The target is small ribosomal subunit protein eS24 from a Candidatus Woesearchaeota archaeon: MEIGKLKEIEMPLLARKRIKFDLEHPGSSTPSKQALKEEIAKKYGTKPELVAIRHIYTRFGLQKAKVIANIYEDEKTLKYLEPPKGKKSEPKKAAK

The starting design is a 79-residue minibinder: GSSEEEEEREYRRLRRELMREFMREWRETMRRAMRLKAPNLSREERRRLYRAIYRELMAEIEEDVESEVEDMMERRRRQ

The binder lays two helices across a site built from strands, a loop and a helical patch. The target's strands present basic residues, including K7, R18, K20, R54 and K66, alongside H55 and Y57, and the binder meets them largely with acidic side chains. Nearby, target M11, L13 and L14 form a hydrophobic ridge against the binder's second helix, while target Y80 and L81 meet its first. All structures and binding outcomes here are predicted by computation; none has been measured.

## Round 1: E28R, E63D, D64N, R78H

On the binder's second helix, E63 forms salt bridges with target K7 and K20, while D64 pairs with target R18 and rests against I68. Binder E28 and R78 have no steady partners. With all four mutated, predicted affinity is higher, and this design becomes the current lead.

D63 now pairs with target K7, R18 and K20, N64 hydrogen-bonds to R18 while staying on I68, and R28 grazes P83. H78 stays free. Binder L57 gains target M11, and binder E60 loses its salt bridge to R18. Aspartate may fit the basic cluster better, though the mutations cannot be separated here.

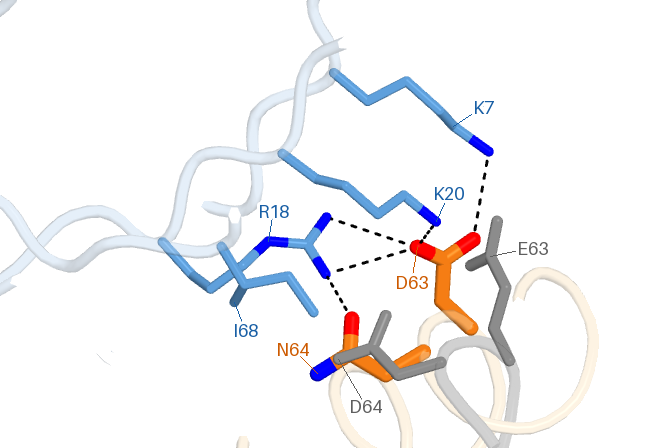
E63D and D64N near target K7, R18, K20 and I68, with old side chains gray, new ones orange and target residues blue. The close-ups each come from a single predicted structure, whose polar contacts are dashed; the text goes by what most predictions agree on, which may be fewer bonds.

## Round 2: F22Y, N64D

F22, on the first helix, lies against target H55, and N64 contacts target R18 and I68. The double mutant is expected to be a weaker binder, and its placement is uncertain. Restoring a charge beside D63 might crowd the acidic groups, but either mutation could be responsible.

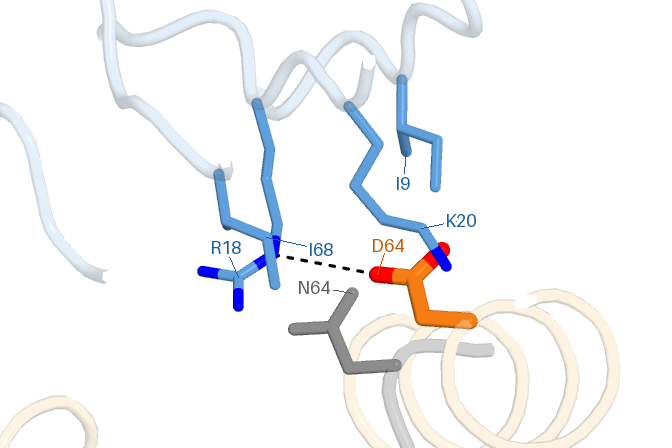
N64D with target I9, R18, K20 and I68.

## Round 3: D63E

This mutation lengthens the side chain that bridges target K7, R18 and K20 by one carbon. Predicted affinity is lower. E63 keeps only K20, binder E60 regains target R18, and binder L57 leaves target M11. Since the charge is unchanged, geometry is the likely explanation: aspartate seems to hold its carboxylate where the whole cluster can share it. The current lead keeps D63.

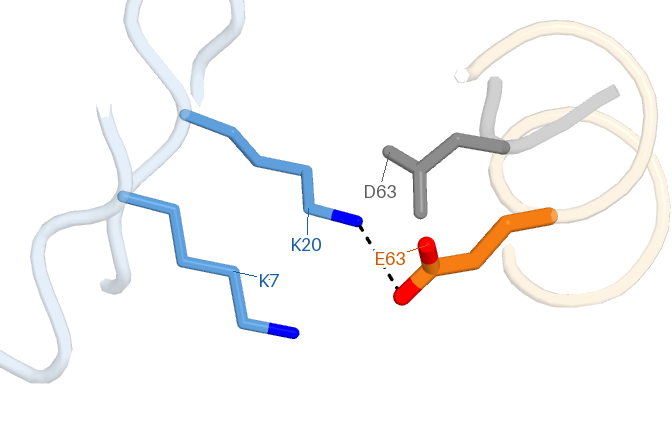
D63E with target K7 and K20, the old binder laid onto the new pose.

## Round 4: L36I, L49A, L57K, D63E

Binder L36 sits on target Y80, L49 on L13, and L57 on M11 and L14, while D63 holds the basic cluster. Changing them together is expected to hurt badly, and no reliable complex emerges. D63E was already unfavorable alone; trimming L49 and putting a charge against the hydrophobic ridge plausibly add to the cost.

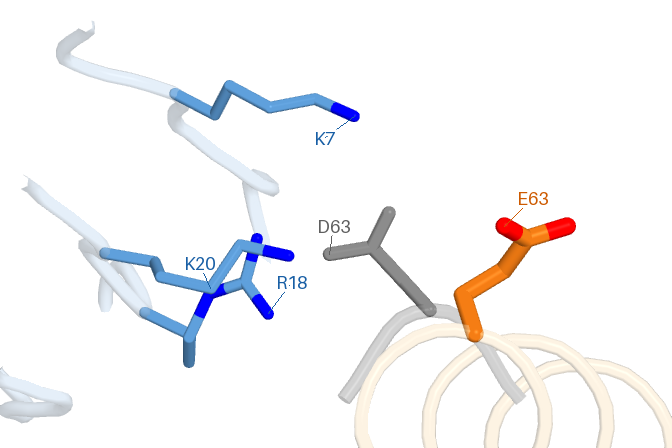
D63E with target K7, R18 and K20, the variant laid onto the earlier design's pose.

## Round 5: A52L

A52, on the second helix, just brushes target L13. With leucine there, the design is expected to bind more weakly, and the model cannot place it with confidence. A larger hydrophobic group could in principle cover more of L13, but there may be too little room.

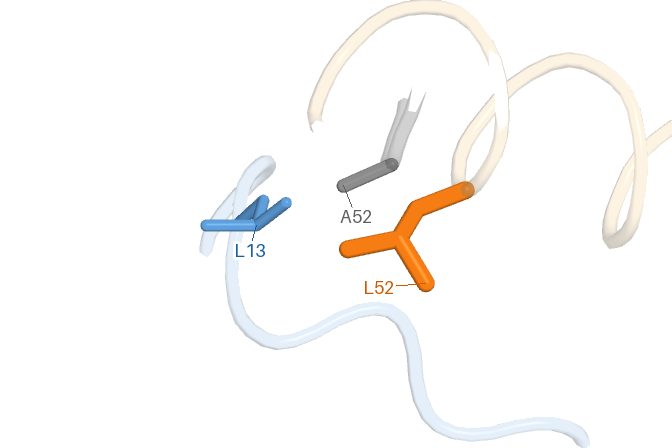
A52L beside target L13.

## Round 6: R32I, R35M, L49F, R75Y

Binder R32 lies on target Y80 and hydrogen-bonds to its backbone, and R35 grazes the same tyrosine. L49 contacts target L13, and R75 contacts target F60. Predicted affinity falls for the combination, which has no dependable pose. Isoleucine cannot replace the side-chain hydrogen bond of R32, one possible cause among several.

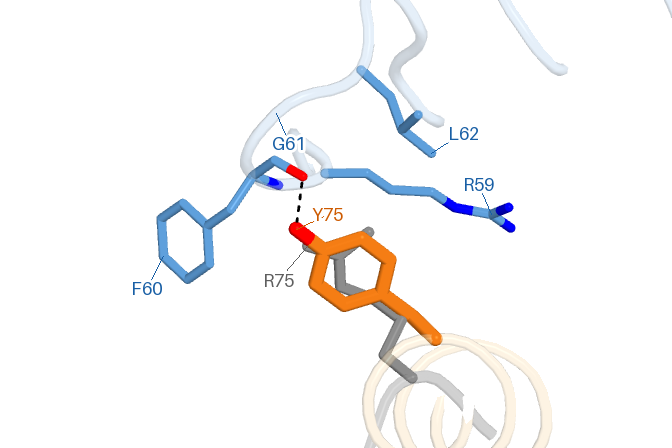
R75Y with target R59, F60, G61 and L62.

## Round 7: L36T, A52I

L36 rests on target Y80, and A52 lightly meets target L13. This variant is expected to be a much weaker binder, with no settled position on the target. Threonine offers the tyrosine less hydrophobic surface, and isoleucine may crowd position 52 as leucine seemed to. Both are also beta-branched, which helices tend to disfavor.

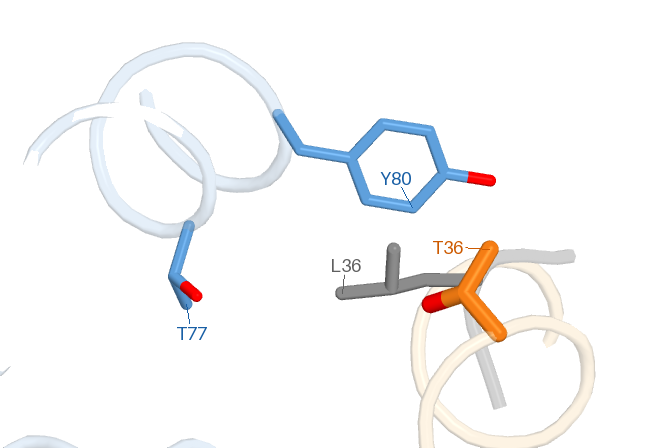
L36T with target T77 and Y80.

## Round 8: E56L

Binder E56 lies along target M11 and L13 and hydrogen-bonds to the L13 backbone. Leucine alone sends predicted affinity far lower and leaves the binding mode unresolved. The surroundings look hydrophobic, but glutamate does two jobs here: its methylenes cover the ridge while its carboxylate engages the main chain. Leucine cannot supply that polar anchor, which probably explains much of the loss.

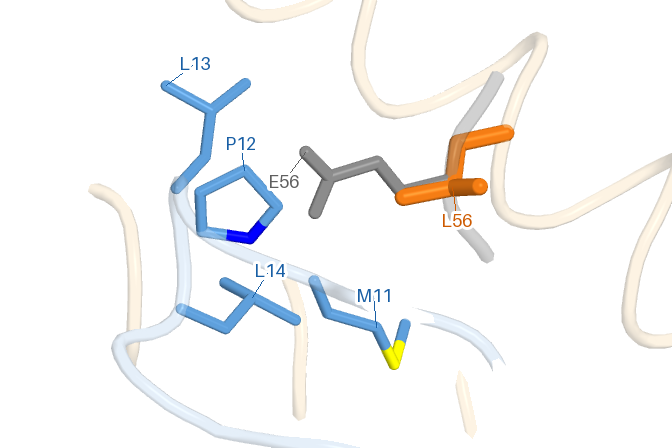
E56L with target M11, P12, L13 and L14, the variant laid onto the earlier design's pose.

## Round 9: R28K, K37E

On the first helix, R28 only skims target P83, whereas K37 lies against target L13 and hydrogen-bonds to its backbone. The pair is expected to hurt greatly, and no trustworthy pose is found. The charge reversal is the likelier culprit, since glutamate cannot donate a hydrogen bond as lysine does, but it is not tested alone.

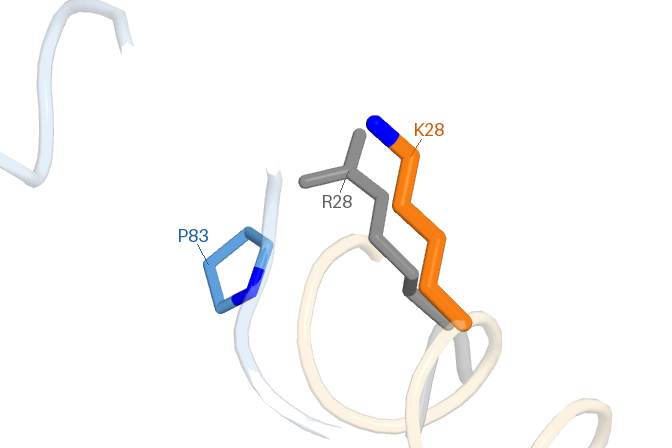
R28K beside target P83.

## Round 10: F22L, E25D, D63S, D71E

F22 contacts target H55, and the three acids make salt bridges: E25 with target R54, D63 with the basic cluster, and D71 with target K66. The result is expected to be a weaker binder.

L22 has no steady partner, D25 hardly reaches R54, and S63 only grazes K20. E71 trades K66 for target Y57. As in round 3, binder E60 regains target R18 and binder L57 loses target M11. The missing salt bridges probably matter, though no single mutation can be blamed.

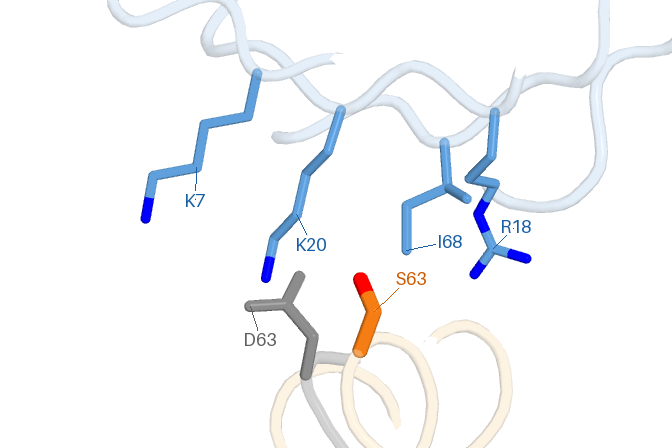
D63S with target K7, R18, K20 and I68.

## Round 11: A33Y

A33, on the first helix, makes light contact with target L14 and L81. Predicted affinity is far lower with tyrosine, and the binder has no convincing placement. The alanine probably occupies a tight gap, where an aromatic ring would push the two proteins apart.

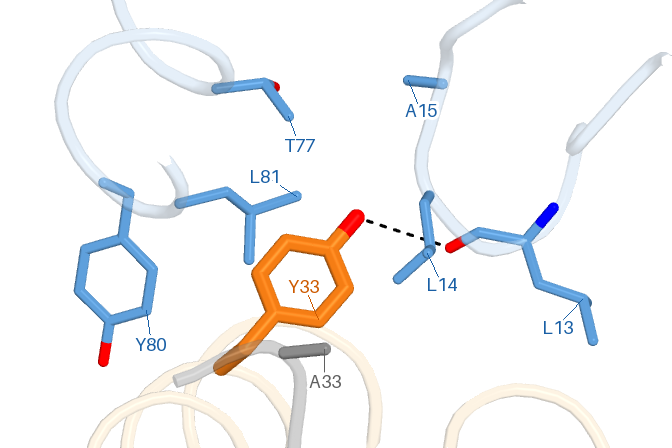
A33Y with target L13, L14, A15, T77, Y80 and L81.

## Round 12: E56M, A59P

E56 anchors the target's M11–L13 stretch, and A59, a turn along the helix, brushes target I9. Together these mutations are expected to hurt severely, and the pose becomes uncertain. Methionine has the reach of glutamate without its carboxylate, and proline is likely to disrupt the helix. Either could be enough.

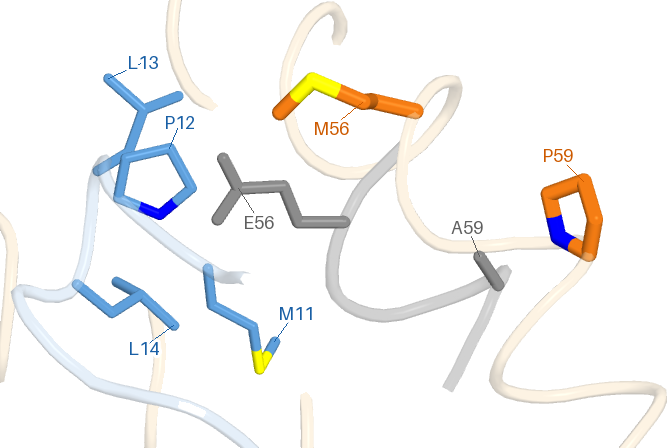
E56M and A59P with target M11, P12, L13 and L14, the variant laid onto the earlier design's pose.

## Round 13: F22L, E56L, E60Q, D71T

Binder E60 lies against target M11 and R18 and forms a salt bridge with R16. F22 meets target H55, E56 the M11–L13 stretch, and D71 K66. A much weaker binder is expected, and the model gives no reliable arrangement. E56L was very costly alone, so this says little about the other mutations.

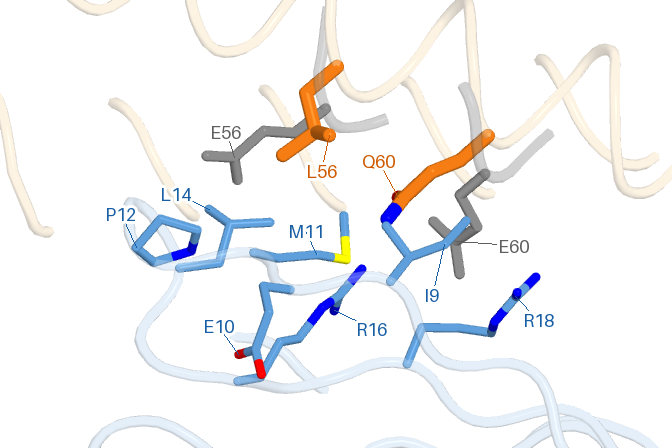
E56L and E60Q with target I9, M11, P12, L14, R16 and R18, the variant laid onto the earlier design's pose.

## Round 14: F22I, D71E

F22 sits against target H55, and D71 pairs with target K66. Predicted affinity drops, with no well-defined complex to inspect. Like leucine in round 10, isoleucine may be a poor substitute for a ring against histidine, but both variants also carry D71E.

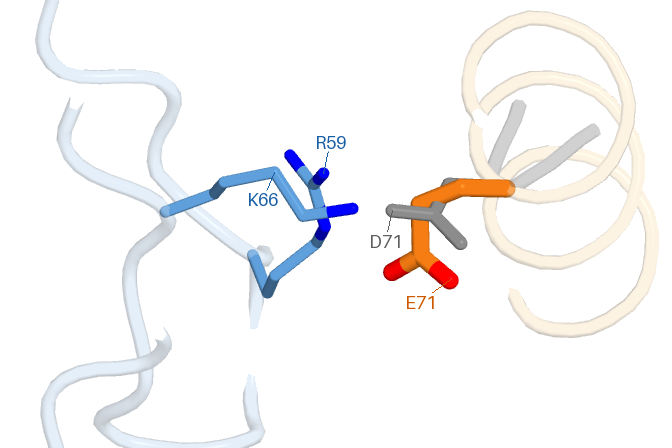
D71E with target R59 and K66, the variant laid onto the earlier design's pose.

## Round 15: E56A

This mutation cuts the glutamate on target M11 and L13 back to a methyl group. It is expected to hurt, though less than leucine did.

The binder shifts, leaving A56 in faint contact with target I9 and M11. Binder K37 and I53 both lose target L13, while binder E21, F22 and E25 pick up target H55, I68 and R18, respectively. E56 thus appears to hold the binder in register on the loop.

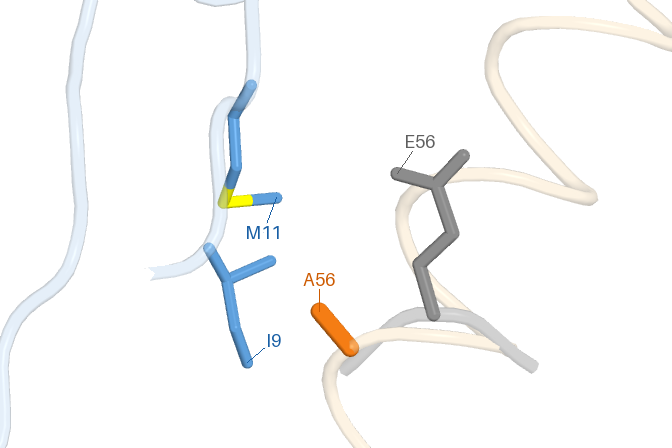
E56A with target I9 and M11, the old binder laid onto the new pose.

## Round 16: R35M, E56W, A59V, N64S

R35 grazes target Y80 and A59 grazes target I9. E56 holds the target's L13 backbone, and N64 hydrogen-bonds to target R18 beside I68. Predicted affinity falls sharply, and the binder cannot be placed reliably. Losing the E56 carboxylate again is the obvious suspect, perhaps compounded by the bulk of tryptophan.

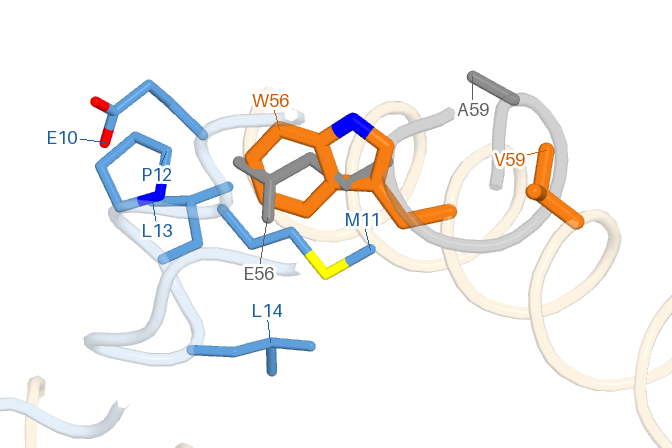
E56W and A59V with target E10, M11, P12, L13 and L14.

## Round 17: D71H

D71, late in the second helix, forms a salt bridge with target K66. With histidine in its place, the design is expected to be a much stronger binder, and it becomes the current lead.

H71 lies against target Y57. Binder R28 gains a hydrogen bond to the backbone of target E82, and binder D63 adds packing against target R18, while binder I53 loses target L14 and binder R75 loses target F60. A ring against the tyrosine may be worth more than an exposed salt bridge. Merely reaching Y57 may not suffice, since E71 also did so in round 10.

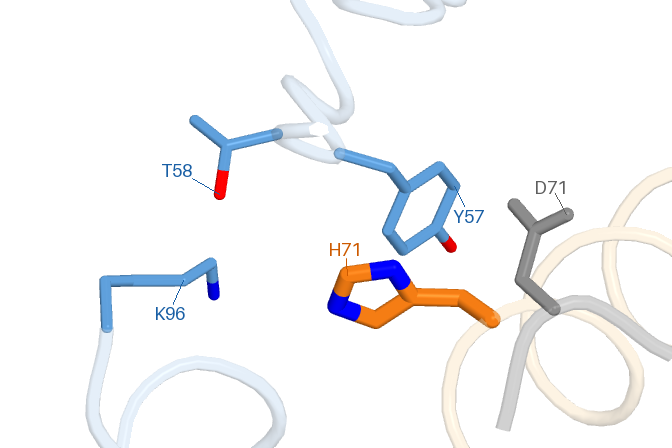
D71H with target Y57, T58 and K96, the old binder laid onto the new pose.

## Round 18: F22Y, A52G

F22 lies against target H55, and A52 skims target L13. Predicted affinity is higher, and both mutations join the current lead.

Y22 hydrogen-bonds to H55, and G52 still only brushes L13. Binder L36 gains target T77 and binder I53 recovers target L14, while binder L57 loses target M11. The hydroxyl and the extra room near L13 could both contribute. F22Y also appeared in round 2, so either N64D caused that loss or the tyrosine depends on its background.

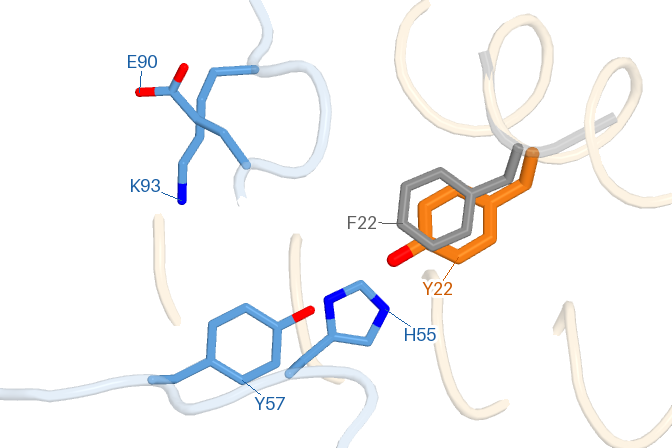
F22Y with target H55, Y57, E90 and K93.

## Round 19: L49F, A59V

In the current lead, L49 and A59 make only slight contact with target L13 and I9, respectively. Enlarging both is expected to hurt. F49 and V59 do pack against those residues, but binder K37 loses its packing on target L13. The added bulk may disturb the fit around the loop, although the contacts do not fully explain the result.

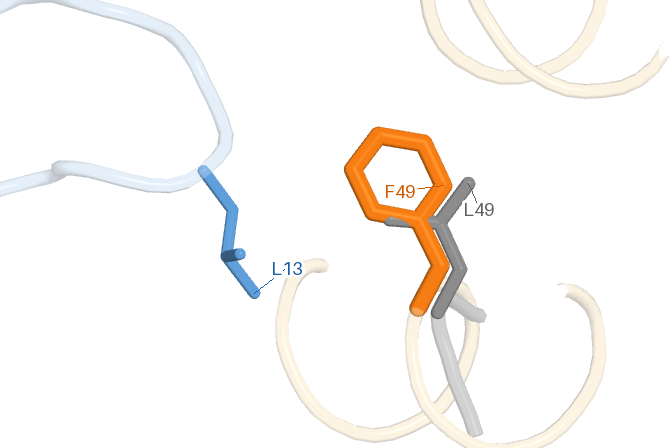
L49F beside target L13.

## The best design and what the target wants

The best design comes from round 18 and carries F22Y, E28R, A52G, E63D, D64N, D71H and R78H: GSSEEEEEREYRRLRRELMREYMREWRRTMRRAMRLKAPNLSREERRRLYRGIYRELMAEIEDNVESEVEHMMERRRHQ

Its predicted affinity is far higher than that of the starting design, and its interface is modelled with confidence.

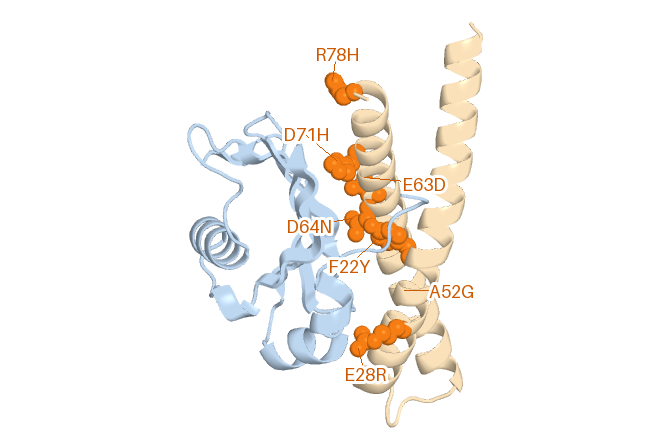
The final complex, with the target pale blue, the binder pale orange and side chains that differ from the start as orange spheres.

At the target's M11–L14 ridge, the predictions favor glutamate at binder position 56, hydrogen-bonded to the backbone and supported by binder K37, I53 and L57. Every variant replacing it has lower predicted affinity. Binder positions 33 and 52 appear to need small side chains.

At the basic strands, they favor aspartate over glutamate at binder position 63, facing target K7, R18 and K20. The best design pairs this with a neutral N64, and with salt bridges from binder E25, E60 and E74 to target R54, R16 and R59, respectively.

At the target's aromatic residues, the clearest predicted gain is histidine at binder position 71 against Y57, which binder E68 also contacts. Binder Y22 against target H55, and binder R32 and L36 against target Y80, complete the interface, though none is tested alone.

The predictions argue against filling every light contact with a larger residue, replacing a backbone hydrogen bond with hydrophobic bulk, or treating aspartate and glutamate as interchangeable.